Student: A phenylalanine near the target's N-terminus is surrounded by binder side chains. The target is a CDC48 N-terminal subdomain domain-containing protein from Thermoprotei: MRTYFCIVAGEDSGCPEGAVSISDDLLKRMCLKIGDVIEIKGRHKTLLKIVKHGDSPGIYMNKETMNLLGIQAGTIVSIRKVKIRELKEITIEFDGDENISPLSMQALAYVRSMLTGVPVAIGSVVKLSGDFLLKIISAYPESGVVSSNTIVNLM

The starting design is an 80-residue minibinder: MKKIKYFTFENEDVIILIPENYKNKKLAKRMAKLFIKIWKQEEYEDEFYEAQEAYAEYSKSGNYEEAIKKFIKKLEKLLK

Structure prediction before any mutation:
């Protein structure tokens, strides 16, 4: 049994970016622990690290993460644990509103630096600073953390 | 520390957890039962994810009762 579906309990503005707070009773039922990286899916999917923040039962994340996933309190999400390895290569696609100009080489270096340390998987969405949104089109291996050695391709 | 009990609906691939104190638990339980049937059918996986995406969009208004009802309706169409 690998995929859990659960109702999002709410927003927690104190929950760090890139993180999700899951109460101890749910962690036990889902066979998860603090520090695990999960794939969470609503309208979109992203990778989040499980943290402990507050004592409220349920699943909580900050508003920006909820917006990234296209969800709100009361939305059913899917959750599964993912393996985290160093990514060798990824291909990314900017949101359709972004202009991918002839400065692509500088943009790639900037994106790599912003993504360093961020867990991603095939199909996940990532928000960079400002309003830049990325989708991971391909990844080798399938899920992991971007490093300074990761080859980053634009679609 | 507060603890919540959950209604649990599962098959070999999926577990669905509905809080027992959830305001719309009756509808959520009905939804979970349909969900389990459809998820088991590999041929509907893409249609299921489309329905889940639409449910997330419907729930943005905060009208969870209507969002769950619409999700149930989409799931029922998949079982026809």
């Amino acid at each position: 049994m690998r995929t859990y579906f659960c109702i999002v309990a709410g927003e927690d503005s104190g929950c760090p970016e890139g993180a999700v707070s899951i109460s101890d009773d749910l962690l036990k039922r889902m066979c998860l622990k603090i520090g695990d990286v999960i794939e969470i899916k609503g309208r979109h999917k992203t990778l989040l690290k499980i943290v402990k923040h507050g004592d409220s039962p349920g699943i909580y994340m900050n508003k920006e993460t909820m917006n990234l996933l296209g969800i709100q309190a009361g939305t059913i999400v899917s959750i599964r644990k993912v393996k985290i390895r160093e990514l060798k290569e990824i291909t990314i696609e900017f949101d359709g509103d972004e202009n991918i100009s002839p400065l692509s080489m500088q943009a790639l270096a900037y994106v790599r630096s912003m993504l360093t340390g961020v867990p991603v998987a095939i199909g996940s969405v990532v928000k960079l600073s400002g309003d830049f949104l990325l989708k991971i089109i391909s990844a080798y291996p399938e899920s992991g953390v971007v490093s300074s050695n990761t080859i980053v391709n634009l679609m | 520390m507060k603890k919540i009990k959950y209604f649990t609906f599962e098959n070999e691939d999926v577990i669905i957890l509905i809080p027992e104190n959830y305001k719309n638990k009756k509808l959520a339980k009905r939804m979970a039962k349909l969900f389990i049937k459809i998820w088991k059918q590999e041929e509907y996986e893409d249609e299921f994810y489309e329905a889940q995406e639409a449910y997330a969009e419907y729930s943005k208004s905060g009208n969870y009762e209507e969002a769950i009802k619409k999700f149930i309706k989409k799931l029922e169409k998949l079982l026809k």

Tutor: That is the target's Phe5. The binder's second strand pairs with the strand carrying it, while the binder's second helix lies along target Arg43 and Gly74 to Ile76. All structures here are predicted, and each effect reflects a computed assessment of the interface, not a measurement. Replacements are in the binder, and each mutant is compared with the reference, the best design so far.

Student: Before I order Glu10Met, Glu53Met and Lys60Arg together, do they hurt binding?

Tutor: Yes, predicted binding suffers. In the reference, binder Glu10 has no stable contact, Glu53 forms a salt bridge with target Arg43, and Lys60 reaches target Gly70 and Gln72. Methionine cannot keep that bridge, but the mutant's placement is too uncertain to blame any one replacement.

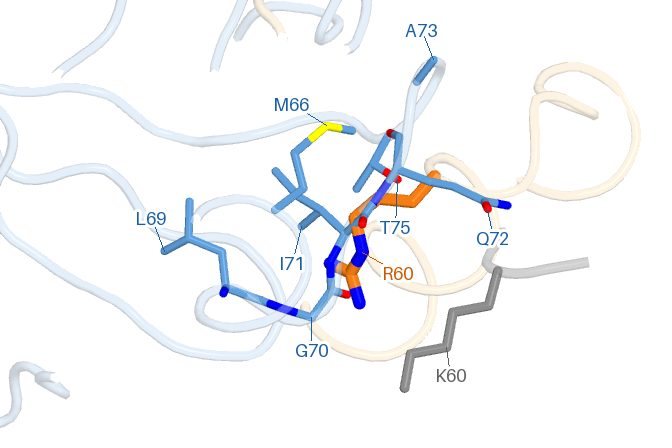
Lys60Arg overlaid on the earlier pose near Gly70 and Gln72, with the old side chain gray, the new one orange and target residues blue. The close-ups each come from a single predicted structure, whose polar contacts are dashed; some don't hold up in repeat predictions, and the text doesn't count them.

Student: Does combining Asn11Tyr, Leu17Arg and Ser59Leu make a better binder?

Tutor: No, it is predicted to be poorer, and no reliable pose emerges. Binder Asn11 has no steady partner, but Leu17 lies against target Arg29 and Ser59 hydrogen-bonds to target Thr75. Putting like charges together or removing that hydroxyl could each be costly.

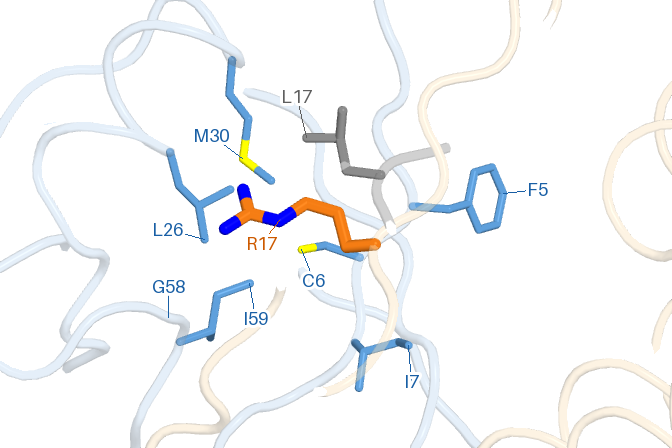
Leu17Arg overlaid on the earlier pose, near target Phe5, Cys6, Ile7 and Leu26.

Student: True or false: Ile4Asp, Ile16Val and Gln52Asn together boost affinity.

Tutor: True, predicted affinity rises greatly, and this becomes the reference. Where the binder's Ile4 only rests on target Pro57, Asp4 adds hydrogen bonds to Ser23 and the backbone of Asp25 and Leu26. Aspartate suits such a helix start, which may offset the nearby charge of Asp25. Binder Asn52 hydrogen-bonds to the backbone of target Ile76, which glutamine only grazes.

The pose also shifts: binder residue 16 moves from target Phe5 to Cys6, and binder Ile15 pairs with Tyr4 and Cys6 instead of Thr3 and Phe5. The credit belongs to the three as a set.

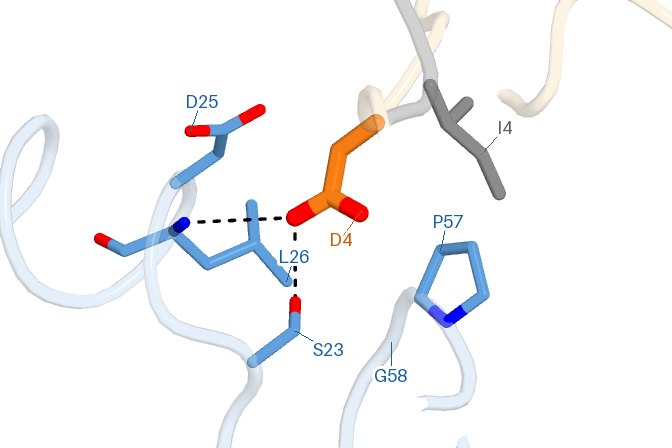
Ile4Asp beside target Ser23, Asp25, Leu26 and Pro57.

Student: Would Ile15Glu weaken binding?

Tutor: Yes, sharply, in the prediction. On the binder's second strand, Ile15 covers target Thr3 and Phe5. Glutamate gains a salt bridge with target Arg2, but the pairing slips back to its starting register, the earlier alignment of the strands. A branched, nonpolar side chain probably holds that alignment better.

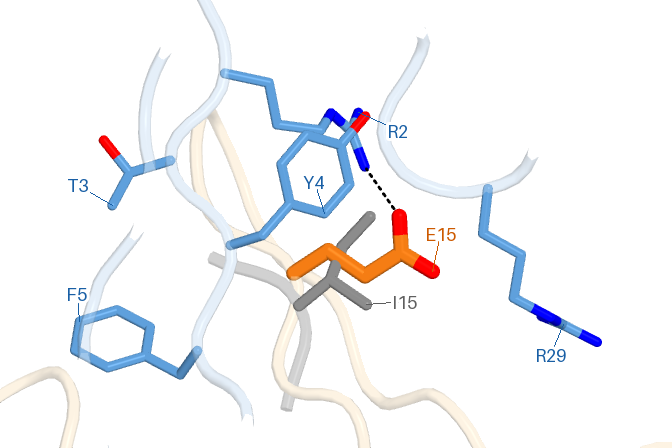
Ile15Glu with target Arg2, Thr3, Tyr4 and Phe5.

Student: Is the Lys2Leu version better than the reference?

Tutor: No, they are predicted to be on par. Lys2, at the binder's tip, only brushes target Asp25, and leucine makes no lasting contact, so little seems at stake. Lysine stays.

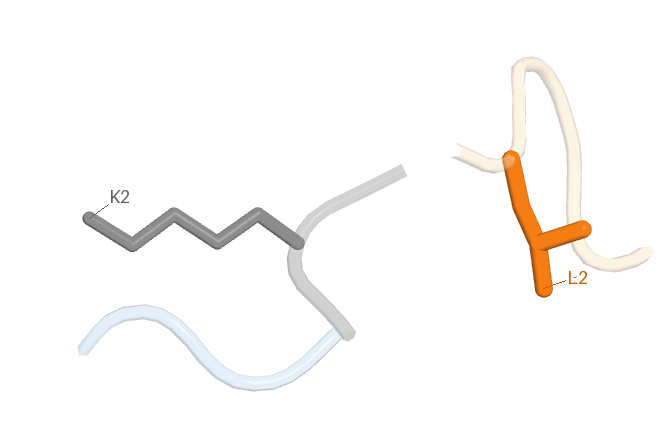
Lys2Leu, with the old binder overlaid on the new pose and no target residue close enough to draw.

Student: True or false: Glu57Val raises affinity.

Tutor: False; computed affinity falls steeply. Both side chains hardly reach target Gln72, yet the pose moves and the strands slip register. Local contacts don't explain that, though valine's poor fit to helices may disturb the binder's second helix.

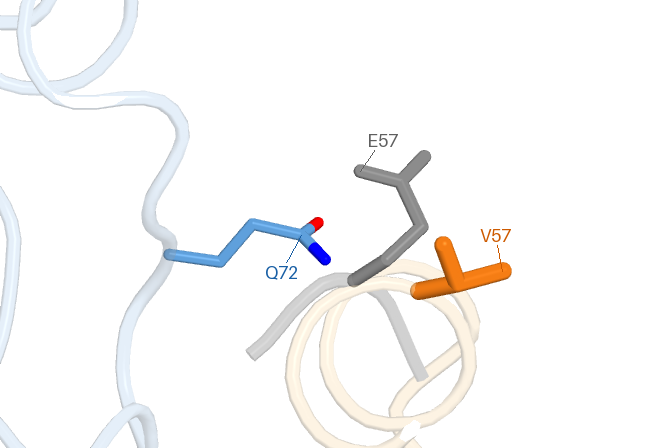
Glu57Val near target Gln72, with the old binder overlaid on the new pose.

Student: Before I order Glu57Asn, does it hurt?

Tutor: No, it is essentially neutral in the prediction. Asparagine adds a hydrogen bond to target Gln72, to no clear benefit, so Glu57 stays. Asparagine is no great helix former either, so polarity may matter more here.

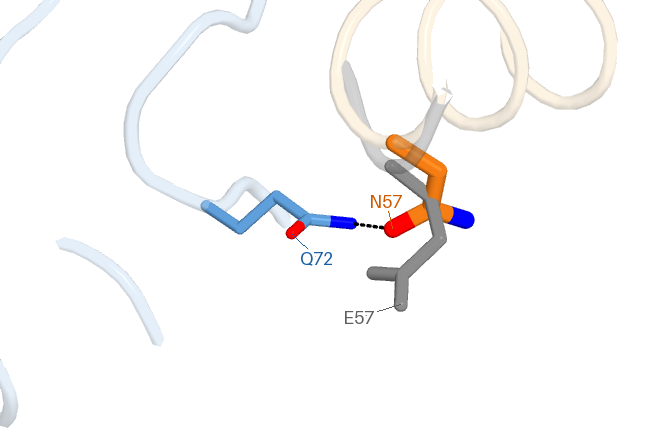
Glu57Asn beside target Gln72.

Student: Does Ile15Pro give a better binder?

Tutor: No, a poorer one is predicted. Proline lacks the backbone NH that strand pairing uses. Isoleucine's bonds to target Tyr4 and Cys6 give way to one with Phe5, and binder Asp13 and Leu17 lose their pairing with Tyr4 and Cys6. As with glutamate, the register seems to be the casualty.

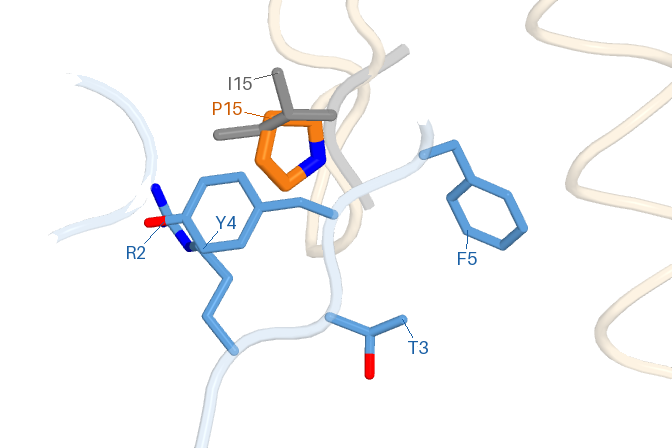
Ile15Pro with target Arg2, Tyr4 and Phe5.

Student: True or false: Asp4Asn, Lys40Arg and Tyr49Arg together increase affinity.

Tutor: False; modelled affinity drops a long way. Binder residue 4 loses its hydrogen bonds, and residue 40 leaves target Tyr4. Where Tyr49 lies on target Gly42 and Arg43, arginine ends up beside the like-charged Lys41. The pose shifts too, and these possible causes cannot be separated.

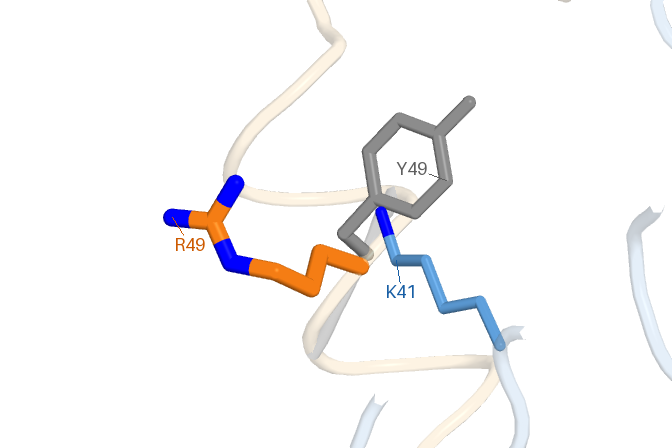
Tyr49Arg near target Lys41, with the old binder overlaid on the new pose.

Student: Would Asp46Glu cost any binding?

Tutor: No, predicted binding is about the same. Either acid forms a salt bridge from the binder's second helix to target Arg43, whose flexible side chain presumably accommodates both lengths. Asp46 stays.

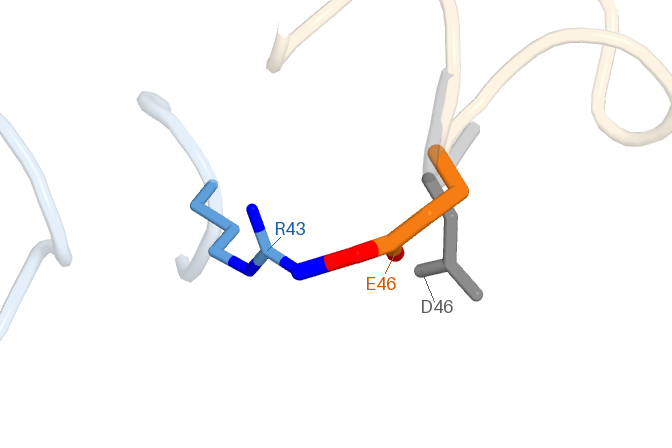
Asp46Glu beside target Arg43.

Student: Is a mutant with Asp4Lys, Thr8Ile and Asn52Gln better than the reference?

Tutor: No, it is predicted to be far poorer. Binder Lys4 keeps only the contact with target Pro57, Ile8 touches target Arg29 without threonine's hydrogen bond, and Gln52 loses the bond to target Ile76. Three polar attachments go at once, so their individual worth is unknown.

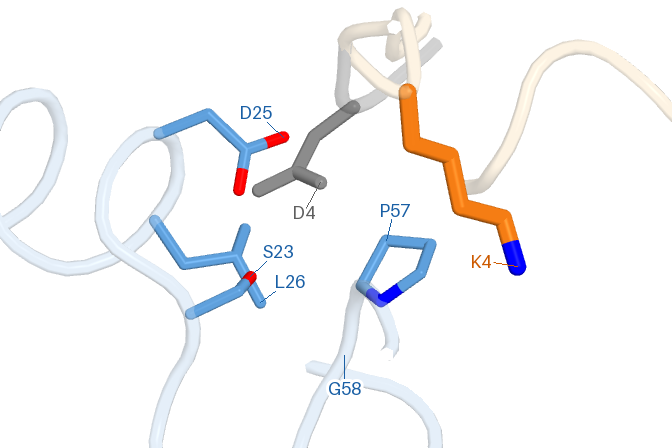
Asp4Lys with target Ser23, Asp25, Leu26 and Pro57.

Student: True or false: Glu57Met boosts affinity.

Tutor: False; expected affinity goes down. Like glutamate, methionine only skims target Gln72, so contacts offer no explanation. Methionine suits helices, so the pattern across valine, asparagine and methionine suggests that this position prefers a polar side chain.

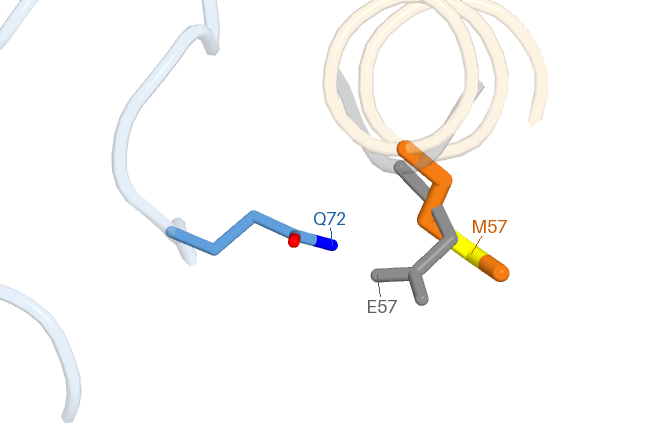
Glu57Met near target Gln72.

Student: Before Glu45His goes on the order sheet, does it hurt binding?

Tutor: No, it is predicted to help, and it becomes the reference. Early in the binder's second helix, Glu45 forms a salt bridge with target Lys41. Histidine instead lies against target Arg43 and hydrogen-bonds to its backbone, while binder Glu42 takes over Lys41. The likely advantage is a new contact with the charge pairing preserved.

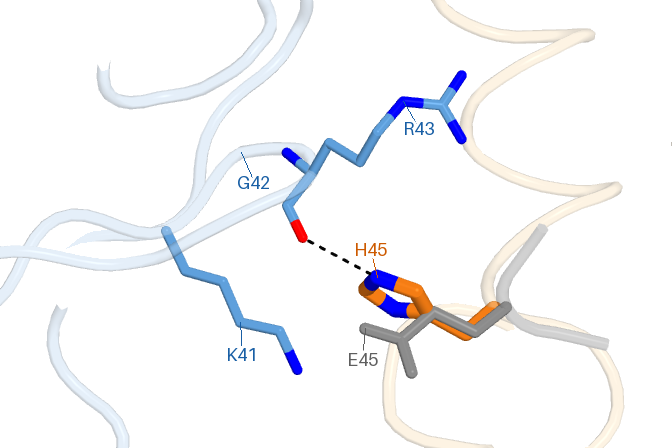
Glu45His with target Lys41, Gly42 and Arg43.

Student: Does Lys60Arg alone make a better binder?

Tutor: No, the two are modelled as level. Both residues hydrogen-bond to target Gln72, and arginine also reaches the backbone of Ala73. Elsewhere, binder Glu10 gains a salt bridge and Glu42 loses one. The extra contacts bring no net benefit, and Lys60 stays.

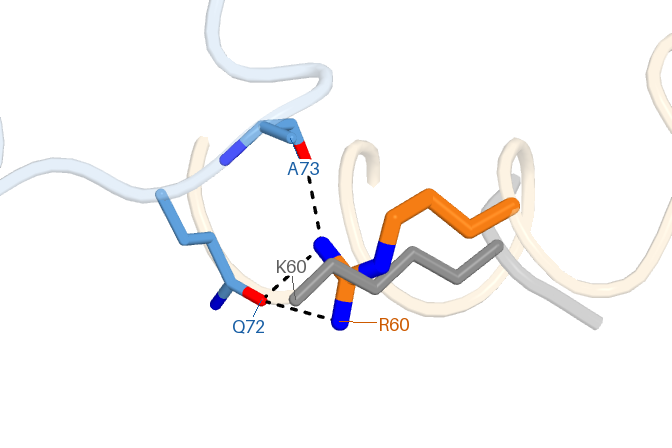
Lys60Arg with target Gln72 and Ala73.

Student: True or false: Glu12Gly, Val14Asn and Trp39His together raise affinity.

Tutor: False; predicted affinity declines. Binder Glu12 and Val14 make only glancing contacts, but Trp39, in the first helix, spans target Tyr4, Cys6 and Ser78. In the mutant, Gly12 has no steady partner, Asn14 and His39 meet target Phe5, and binder Asp13 pairs with Thr3 instead of Tyr4. Losing the large ring is a plausible cause, though this mutant cannot single it out.

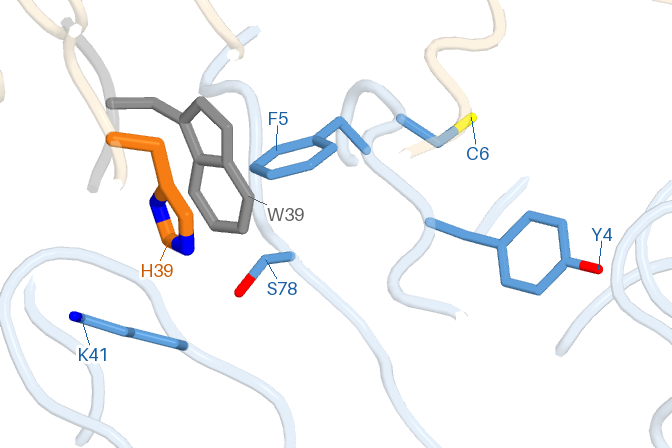
Trp39His with target Tyr4, Phe5, Cys6 and Ser78.

Student: Is Trp39His by itself harmful?

Tutor: Yes, predicted binding suffers badly. Histidine keeps only target Cys6 of tryptophan's three partners, so the smaller, more polar ring probably leaves this patch underfilled. The other two replacements apparently soften the loss in the triple mutant.

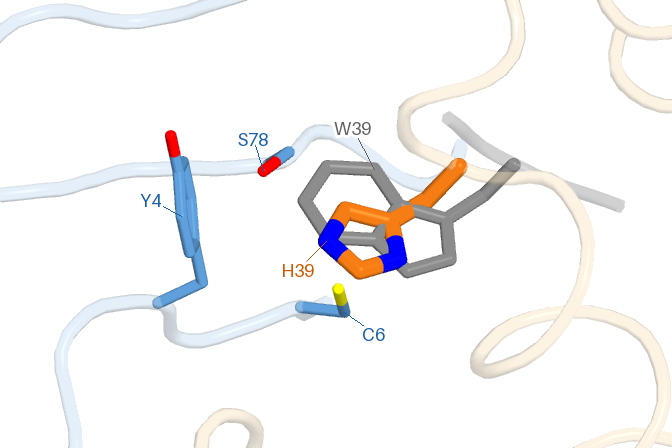
Trp39His alone, with target Tyr4, Cys6 and Ser78.

Student: Is the Asp13Leu version the better binder?

Tutor: No, it is computed to be much poorer. Asp13, in the loop before the binder's second strand, pairs with target Tyr4 through its backbone. Leucine keeps that bond, adds one to Thr3 and leans on Tyr4, but binder Trp39 loses target Cys6 and Glu42 loses Lys41. Aspartate may support the loop's shape better.

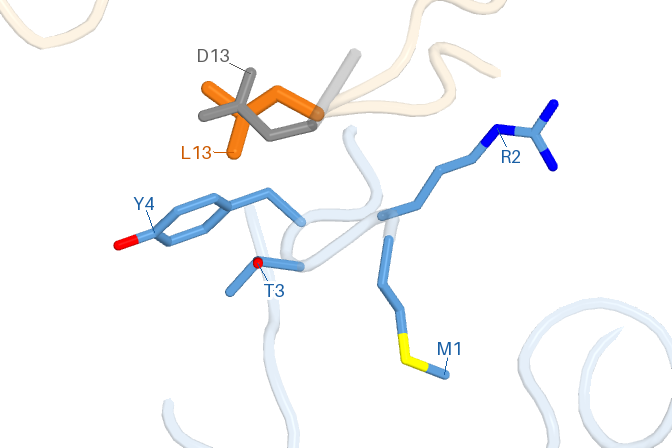
Asp13Leu with target Arg2, Thr3 and Tyr4.

Student: True or false: Tyr49Met boosts affinity.

Tutor: True, predicted affinity goes up, and the replacement is kept. Methionine still lies on target Gly42 and Arg43, although tyrosine's hydrogen bond to the Gly42 backbone is gone. The contacts don't explain the gain; a flexible, nonpolar chain may simply fit more easily.

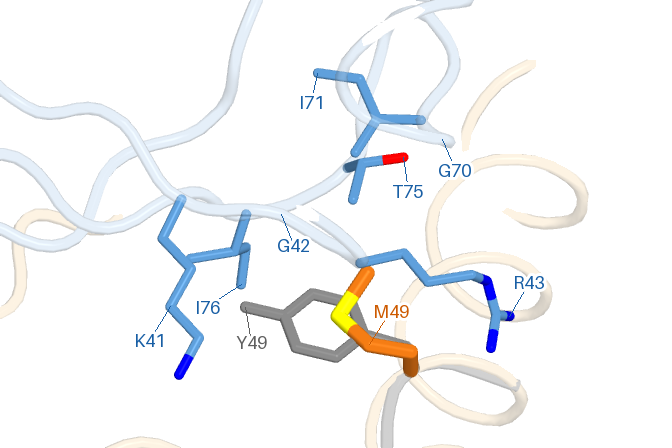
Tyr49Met with target Lys41, Gly42 and Arg43.

Student: Which design comes out best overall?

Tutor: That last mutant, carrying Ile4Asp, Ile16Val, Glu45His, Tyr49Met and Gln52Asn. It is predicted to bind far better than the start, with a confidently modelled interface: MKKDKYFTFENEDVIVLIPENYKNKKLAKRMAKLFIKIWKQEEYHDEFMEANEAYAEYSKSGNYEEAIKKFIKKLEKLLK

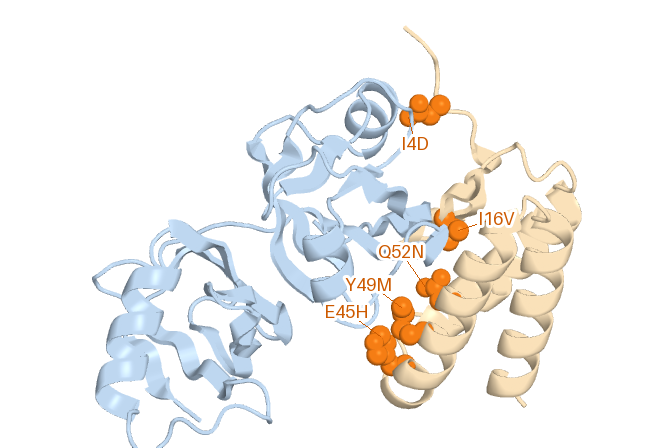
The final complex, with the target pale blue, the binder pale orange and side chains that differ from the start as orange spheres.

Student: So what does this target want from a binder?

Tutor: The predictions favor a strand paired with target Tyr4 and Cys6 through binder residues 13, 15 and 17, with branched, nonpolar Ile15 over Phe5 and the large ring of Trp39 across Tyr4, Cys6 and Ser78. Short polar side chains suit the neighboring sites: binder Asp4 at target Ser23 and Asp25, Thr8 at Arg29, and Asn52 at the Ile76 backbone, though the evidence for these comes only from combined replacements.

Around target Lys41 and Arg43, they favor acids at binder positions 42, 46 and 53, with histidine at 45 and methionine at 49. Positions 2 and 60 tolerate the substitutions tried. The predictions argue against glutamate or proline at 15, a small polar ring at 39, leucine at 13 and nonpolar residues at 57. Added contacts appear to be worth little when the strands slip out of register.